Student: What is the starting design, and how does it sit?

Tutor: It is a nanobody against a MarR family transcriptional regulator from Bacillota.

Student: The target sequence reads: MEKECGMWINILSHKLKKRMNANMQSLGLTGVQSRVMHYILVKCADGPVFQRDIENAFGFSRSTATGVLQLMEKNGLIQRESVASDARLKSLIPTEKAAQLEIQVEESLRRTEQHLTRGLSSTQITLFLEVIAHMSENLEC

The starting nanobody reads: QVQLQESGGGLVQAGGSLRLSCAVSGITVSRYDMYWYRQAPGKQRELVAIIWRIGLIGYADSAKGRFTISRDNTKNTVYLQMDNLKPEDTAVYYCNAKHGIDDYWGQGTQVTVSS

The two are predicted to dock like this:
């Protein structure tokens, strides 16, 4: 017998991802770039952020991380700066363009959530979140 | 122990100005990304402005050019200067501090802009 919950979760996930990708494209971003941009904006105040940190945080190969970061640098989202303790190390510094674009990304996410939940009551949404969280926990075992 | 207390809201005519304050205790504002959100009746809460710990600042399109976020680390306080206010700016304004899993909210302050 086919698993109706799992099938519909996959269908919904694909629909949401497609919409999210289109929204990010209208902002000049990939979904990966938006996640990496957010990470750098948040983490760089705790100390230098390096490419290896991106590799580890996102599970990227070195070549994948290099490609993503090169495009982000080309697009003005990050800059590289030498670290005083080792000039061969280049830390990733977010730009003012990245900061402004992050706000647009957050607004796009909010609008997508509004559209996704249109016609649902707060009670229905709360129950859905409880159910999906429970399903997620079931898959940890 | 963490408290974010918004103040400076009130009733103002369209075209007027208000300065919101978020006085913070129990944490140091310079160690957090600091946000202003607002929520109008019947609407979802929306981001207005952010000042990241590194000093970068961002504004929602509705706020850009009219609102200014700032931080005074010696007073442990974040501000939102709101100029050229419009009736659409009527909402409860919330201060928010985020760092890692920490996500602290104030109680909000009402801003009402009359036409």
């Amino acid at each position: 017998m086919e698993k109706e919950c799992g099938m519909w979760i996959n269908i919904l996930s694909h629909k949401l991802k497609k919409r999210m990708n289109a929204n990010m494209q209208s902002l000049g971003l990939t979904g990966v770039q938006s996640r990496v941009m957010h990470y750098i904006l948040v983490k760089c105040a705790d100390g230098p952020v390096f490419q290896r940190d991106i590799e580890n945080a996102f599970g990227f190969s070195r070549s994948t991380a290099t490609g993503v970061l090169q495009l982000m640098e080309k697009n003005g989202l990050i800059q590289r700066e030498s670290v005083a303790s080792d000039a061969r190390l280049k830390s990733l510094i977010p730009t003012e363009k990245a900061a402004q674009l992050e706000i647009q990304v957050e607004e796009s996410l909010r609008r997508t959530e509004q559209h996704l939940t249109r016609g649902l009551s707060s009670t229905q949404i709360t129950l859905f979140l409880e159910v999906i969280a429970h399903m997620s926990e079931n898959l940890e075992c | 122990q963490v408290q974010l207390q918004e103040s400076g809201g009130g009733l103002v005519q369209a075209g007027g100005s208000l300065r919101l304050s978020c006085a913070v205790s129990g944490i140091t504002v310079s160690r957090y990304d600091m946000y202003w959100y607002r929520q109008a009746p019947g609407k979802q809460r929306e981001l207005v402005a952010i000042i990241w710990r590194i000093g970068l600042i961002g504004y929602a399109d509705s706020a850009k050019g009219r609102f200014t976020i700032s931080r005074d680390n010696t007073k442990n306080t974040v501000y939102l200067q709101m100029d050229n206010l419009k009736p659409e700016d009527t909402a409860v304004y919330y201060c928010n501090a985020k760092h890692g899993i920490d996500d602290y909210w104030g109680q909000g302050t009402q801003v009402t802009v009359s036409s």

Tutor: Numbering runs sequentially along each chain, with no antibody scheme. Every structure and outcome here is predicted, not measured. The nanobody lies against a mostly helical surface. In CDR2, its W52 rests on target L41, A99 and E102, while its R53 forms a salt bridge with target D46. Its I50 and framework L47 cover target I103.

Student: What happens with G58P and H99R?

Tutor: The predicted effect is strongly negative. Binder G58 only grazes target A99, Q100 and I103, and binder H99 grazes target D46. The mutant has no reliable pose, and such faint contacts don't explain why.

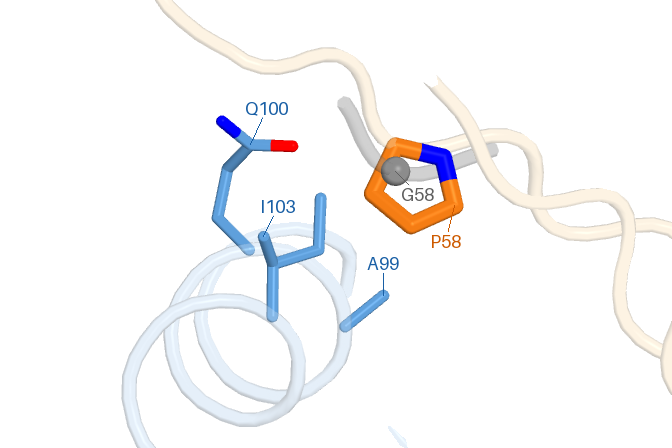
G58P beside target A99, Q100 and I103, with the old side chain gray, the new one orange and target residues blue. Here and below, any dashes link polar atoms that lie close in one sampled model; the text follows the consensus of the predictions, so the two can differ.

Student: And R31E with W52Y?

Tutor: They are predicted to be neutral, so the start remains the running best. Binder position 31 makes no lasting contact with either charge. The smaller ring at binder 52 keeps target A99 but loses L41 and E102, suggesting tryptophan is dispensable.

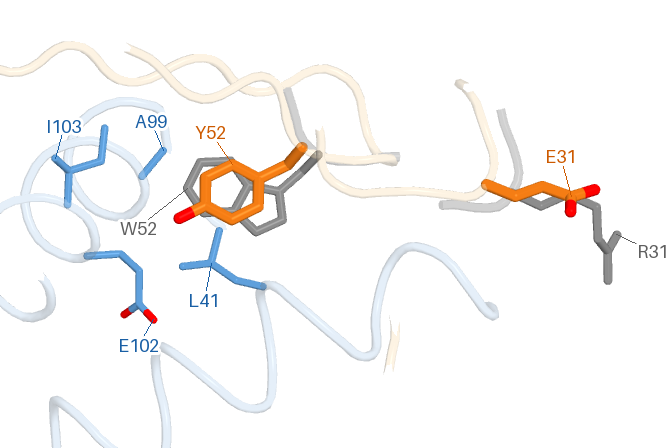
W52Y and R31E, with target L41, A99, E102 and I103.

Student: How about W52Y, I57T and H99R?

Tutor: This mutant scores below the running best, and its placement is uncertain. Binder I57 only brushed target A99 and Q100 beforehand. Both mutants containing H99R have faltered, making it a suspect, though an unproven one.

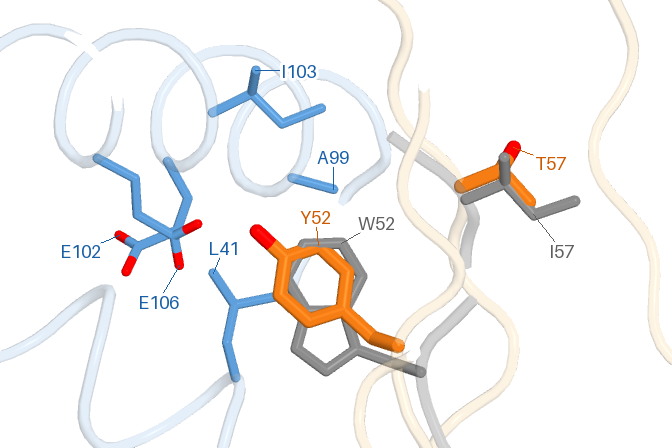
W52Y and I57T, with target L41, A99, E102 and I103.

Student: What do I54F and G58A do?

Tutor: The modelled interface deteriorates, leaving no dependable pose. Binder I54 nestles against target C44, A45 and P94, where a phenyl ring may be too bulky. The added methyl at binder 58 could also be responsible.

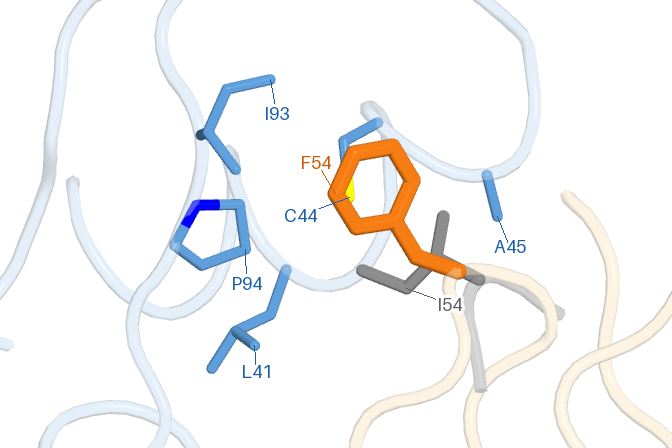
I54F near target C44, A45 and P94.

Student: What about D33H and R53T?

Tutor: The pair is predicted to be beneficial and joins the running best. In CDR1, binder D33 hardly reached target V42, whereas histidine lies against V42 and A45 and hydrogen-bonds to the V42 backbone. Binder T53 keeps target A45 but gives up arginine's bond to that backbone and its salt bridge to D46. Binder H99, in CDR3, now hydrogen-bonds to target D46 and touches A45, which binder I54 leaves. Other residues seem to inherit arginine's jobs.

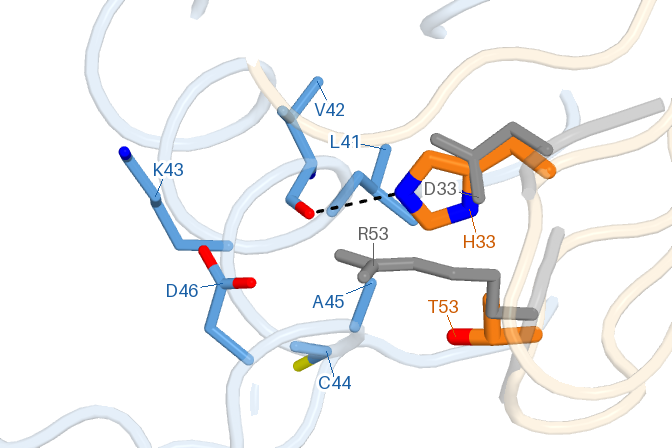
R53T and D33H, with target V42, A45 and D46.

Student: Suppose we add W52Y, G58P and H99R?

Tutor: The modelled interface improves, and all three carry forward. Binder P58 presses on target A99, Q100 and I103, apparently filling space that glycine left empty. Binder Y52 holds target L41 and A99 but loses E102. Binder R99 turns the hydrogen bond with target D46 into a salt bridge, and binder H33 adds a bond to the target's L41 backbone.

All three appeared in mutants that fared poorly, so context matters. Perhaps R99 previously competed with binder R53 for target D46.

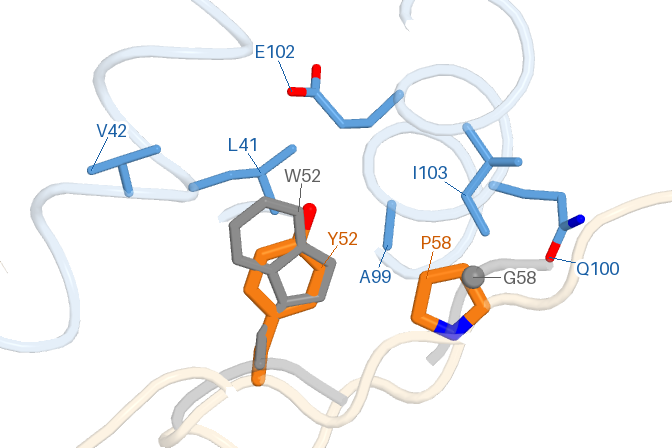
W52Y and G58P, with target L41, A99, Q100 and I103.

Student: How do T53I, L56V and Y59F fare?

Tutor: They are computed to be highly unfavorable, with no settled pose. Binder L56 spans target P94, T95, E96 and A99, which the shorter valine may not manage. Isoleucine at binder 53 could crowd target A45. Binder Y59 bonds to target Q100 through its backbone, so that contact doesn't explain any cost of losing the hydroxyl.

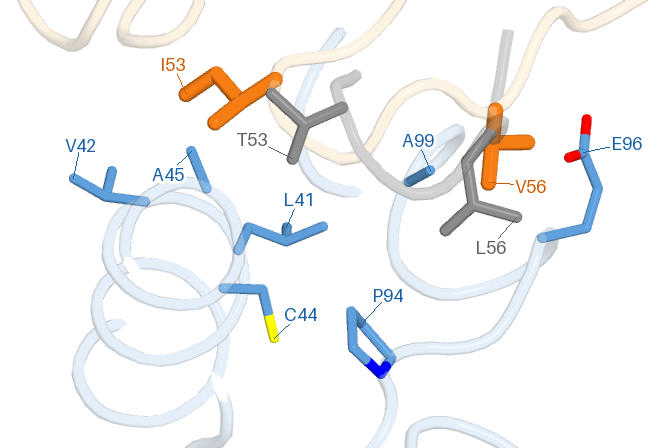
L56V and T53I, with target A45, P94, E96 and A99.

Student: What comes of Y52F and R99N?

Tutor: The predicted effect is positive, making this the running best. Binder F52 keeps target L41 and A99 and regains E102, so a plain ring seems to suit this largely nonpolar patch. Binder N99 surrenders the salt bridge and merely skims target V42, A45 and D46.

In the framework, binder Y37 gains a hydrogen bond to target E106 and binder Q44 meets target R111, although binder L56 leaves target P94. The nanobody may have shifted slightly, and neither edit can take sole credit.

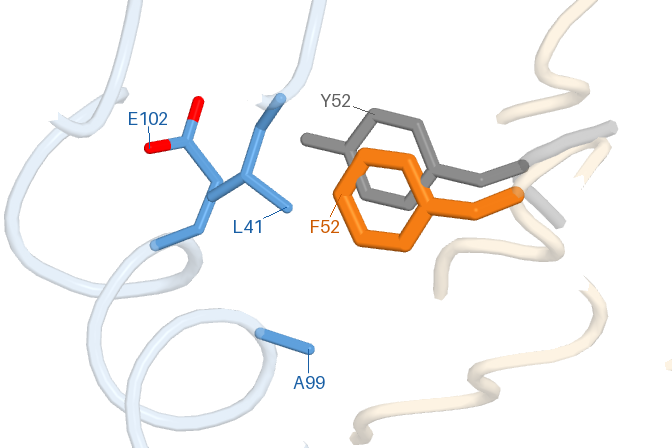
Y52F with target L41, A99 and E102.

Student: And P58I with Y59F?

Tutor: That mutant scores far below the running best and has no trustworthy pose. Branched isoleucine may fit poorly where binder P58 meets target A99, Q100 and I103, and it lacks proline's backbone constraint. Y59F also featured in an earlier large drop, so blame stays open.

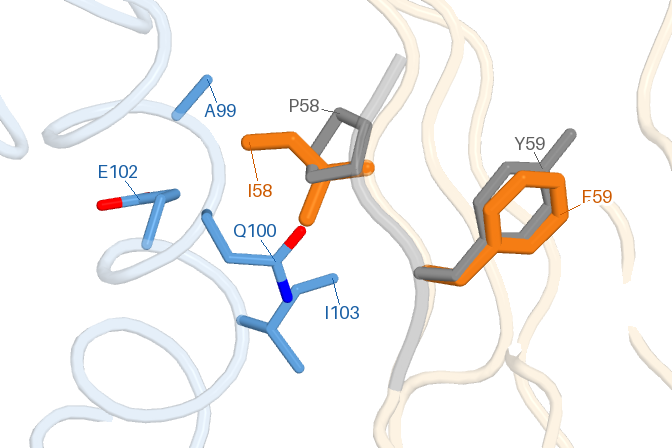
P58I and Y59F overlaid on the earlier pose, with target A99, Q100 and I103.

Student: What about I57L, N99R and D102L?

Tutor: They are predicted to be severely deleterious, and the pose becomes unreliable. Binder I57 and D102 had no persistent target contacts, and arginine at binder 99 has been accommodated before. The contacts offer no explanation.

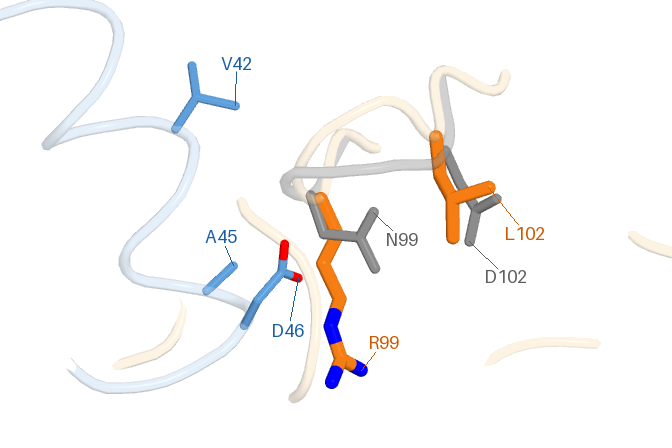
N99R and D102L overlaid on the earlier pose, with target V42, A45 and D46.

Student: Does pairing T53Q with N99R change anything?

Tutor: The modelled interface deteriorates. Binder R99 restores the salt bridge to target D46, and binder Q53 still touches target A45. However, binder H33 loses target A45 and its bond to the L41 backbone, while binder Y37 loses its bond to target E106. The longer side chains may nudge the nanobody aside, costing more than the salt bridge and a little new packing repay.

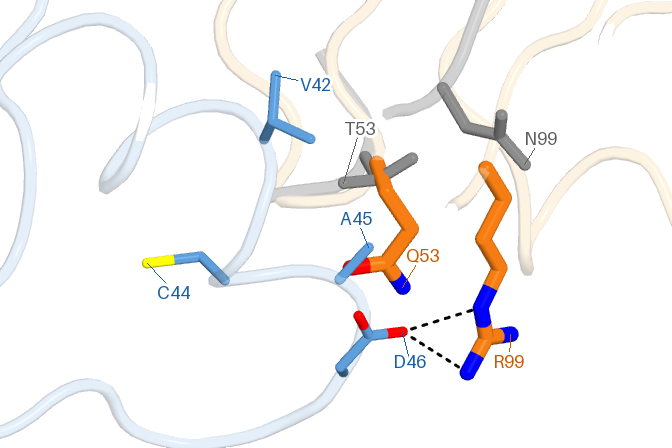
N99R and T53Q, with target V42, A45 and D46.

Student: How do I50A and F52H turn out?

Tutor: They are computed to be unfavorable. Alanine at binder 50 no longer reaches target I103, and the smaller, more polar histidine at binder 52 retains only target L41. Binder L47 also loses its packing and backbone bond with target E107. Thinning the hydrophobic center probably loosens the neighboring framework.

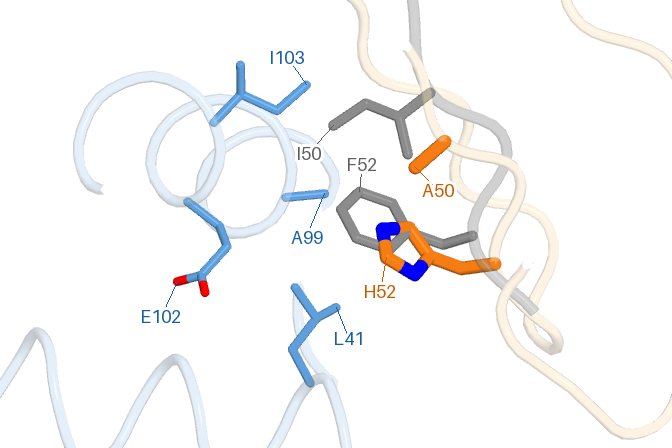
F52H and I50A, with target L41, A99, E102 and I103.

Student: What of H33R and P58N?

Tutor: The predicted effect is sharply negative, with no convincing pose. Binder H33 bonds to the target backbone at L41 and V42, a geometry that long, flexible arginine may not reproduce. Asparagine at binder 58 would put a polar group by target A99 and I103.

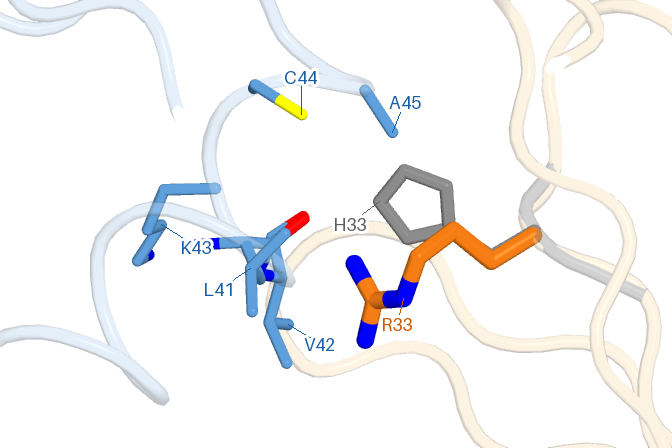
H33R overlaid on the earlier pose, with target L41, V42 and A45.

Student: And L56P with P58L?

Tutor: The modelled interface deteriorates greatly, and no firm placement emerges. Binder L56 covers target E96 and A99; proline would shorten that reach and could distort CDR2. Leucine may be too large for binder P58's spot against the same helix.

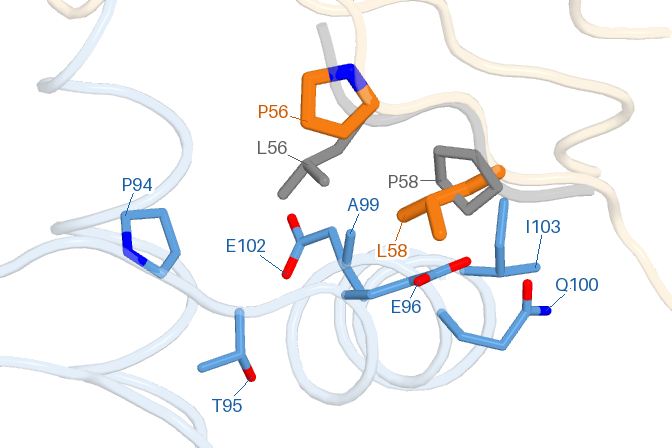
P58L and L56P overlaid on the earlier pose, with target E96, A99, Q100 and I103.

Student: What happens with H33Y and I50V?

Tutor: This mutant falls far below the running best, without a credible pose. Tyrosine at binder 33 lacks the ring nitrogens that can bond to the target backbone, and valine at binder 50 offers target I103 one carbon fewer. Either could matter.

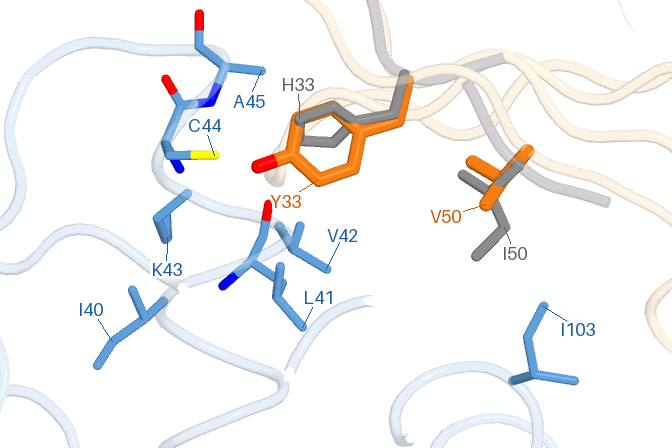
H33Y and I50V overlaid on the earlier pose, with target L41, V42, A45 and I103.

Student: How about Y35E and P58R?

Tutor: They are predicted to be strongly deleterious, leaving the pose unresolved. Binder Y35 only brushes target V42, while binder P58 sits close against target A99, Q100 and I103. Both edits may bury charges beside nonpolar surface.

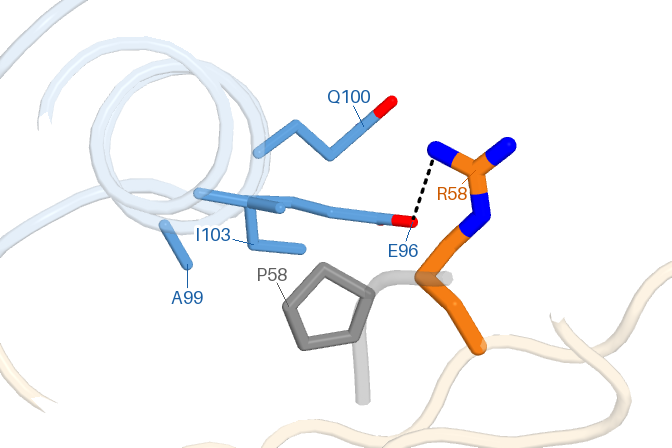
P58R with target E96, A99, Q100 and I103.

Student: Which design is best overall?

Tutor: The one carrying D33H, W52F, R53T, G58P and H99N. It scores far above the start, with a confidently predicted interface: QVQLQESGGGLVQAGGSLRLSCAVSGITVSRYHMYWYRQAPGKQRELVAIIFTIGLIPYADSAKGRFTISRDNTKNTVYLQMDNLKPEDTAVYYCNAKNGIDDYWGQGTQVTVSS

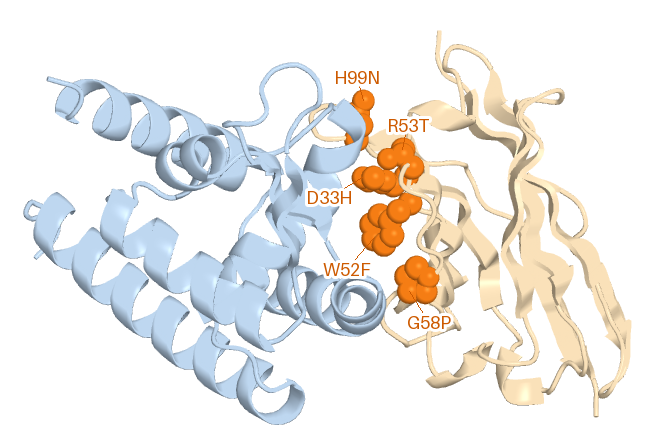
The final complex, with the target pale blue, the binder pale orange and side chains that differ from the start as orange spheres.

Student: So what does this target want from a binder?

Tutor: The predictions favor a close-fitting hydrophobic center: binder L47 and I50 on target I103, phenylalanine at 52 on target L41 and A99, and compact proline at 58 against target A99, Q100 and I103. Binder I54 and L56 extend that surface.

Around it, they favor hydrogen bonds, from binder H33 to the target's L41 and V42 backbone and from binder Y37 to target E106, supported by the binder's backbone at R45, L47, Y59 and G100. Modest polar residues suit binder 53 and 99, and a salt bridge to target D46 appears optional.

They discourage shrinking binder 50 or 56, replacing H33, and putting bulk or charge at 58. Since the edits always came in combination, each of these preferences remains an inference.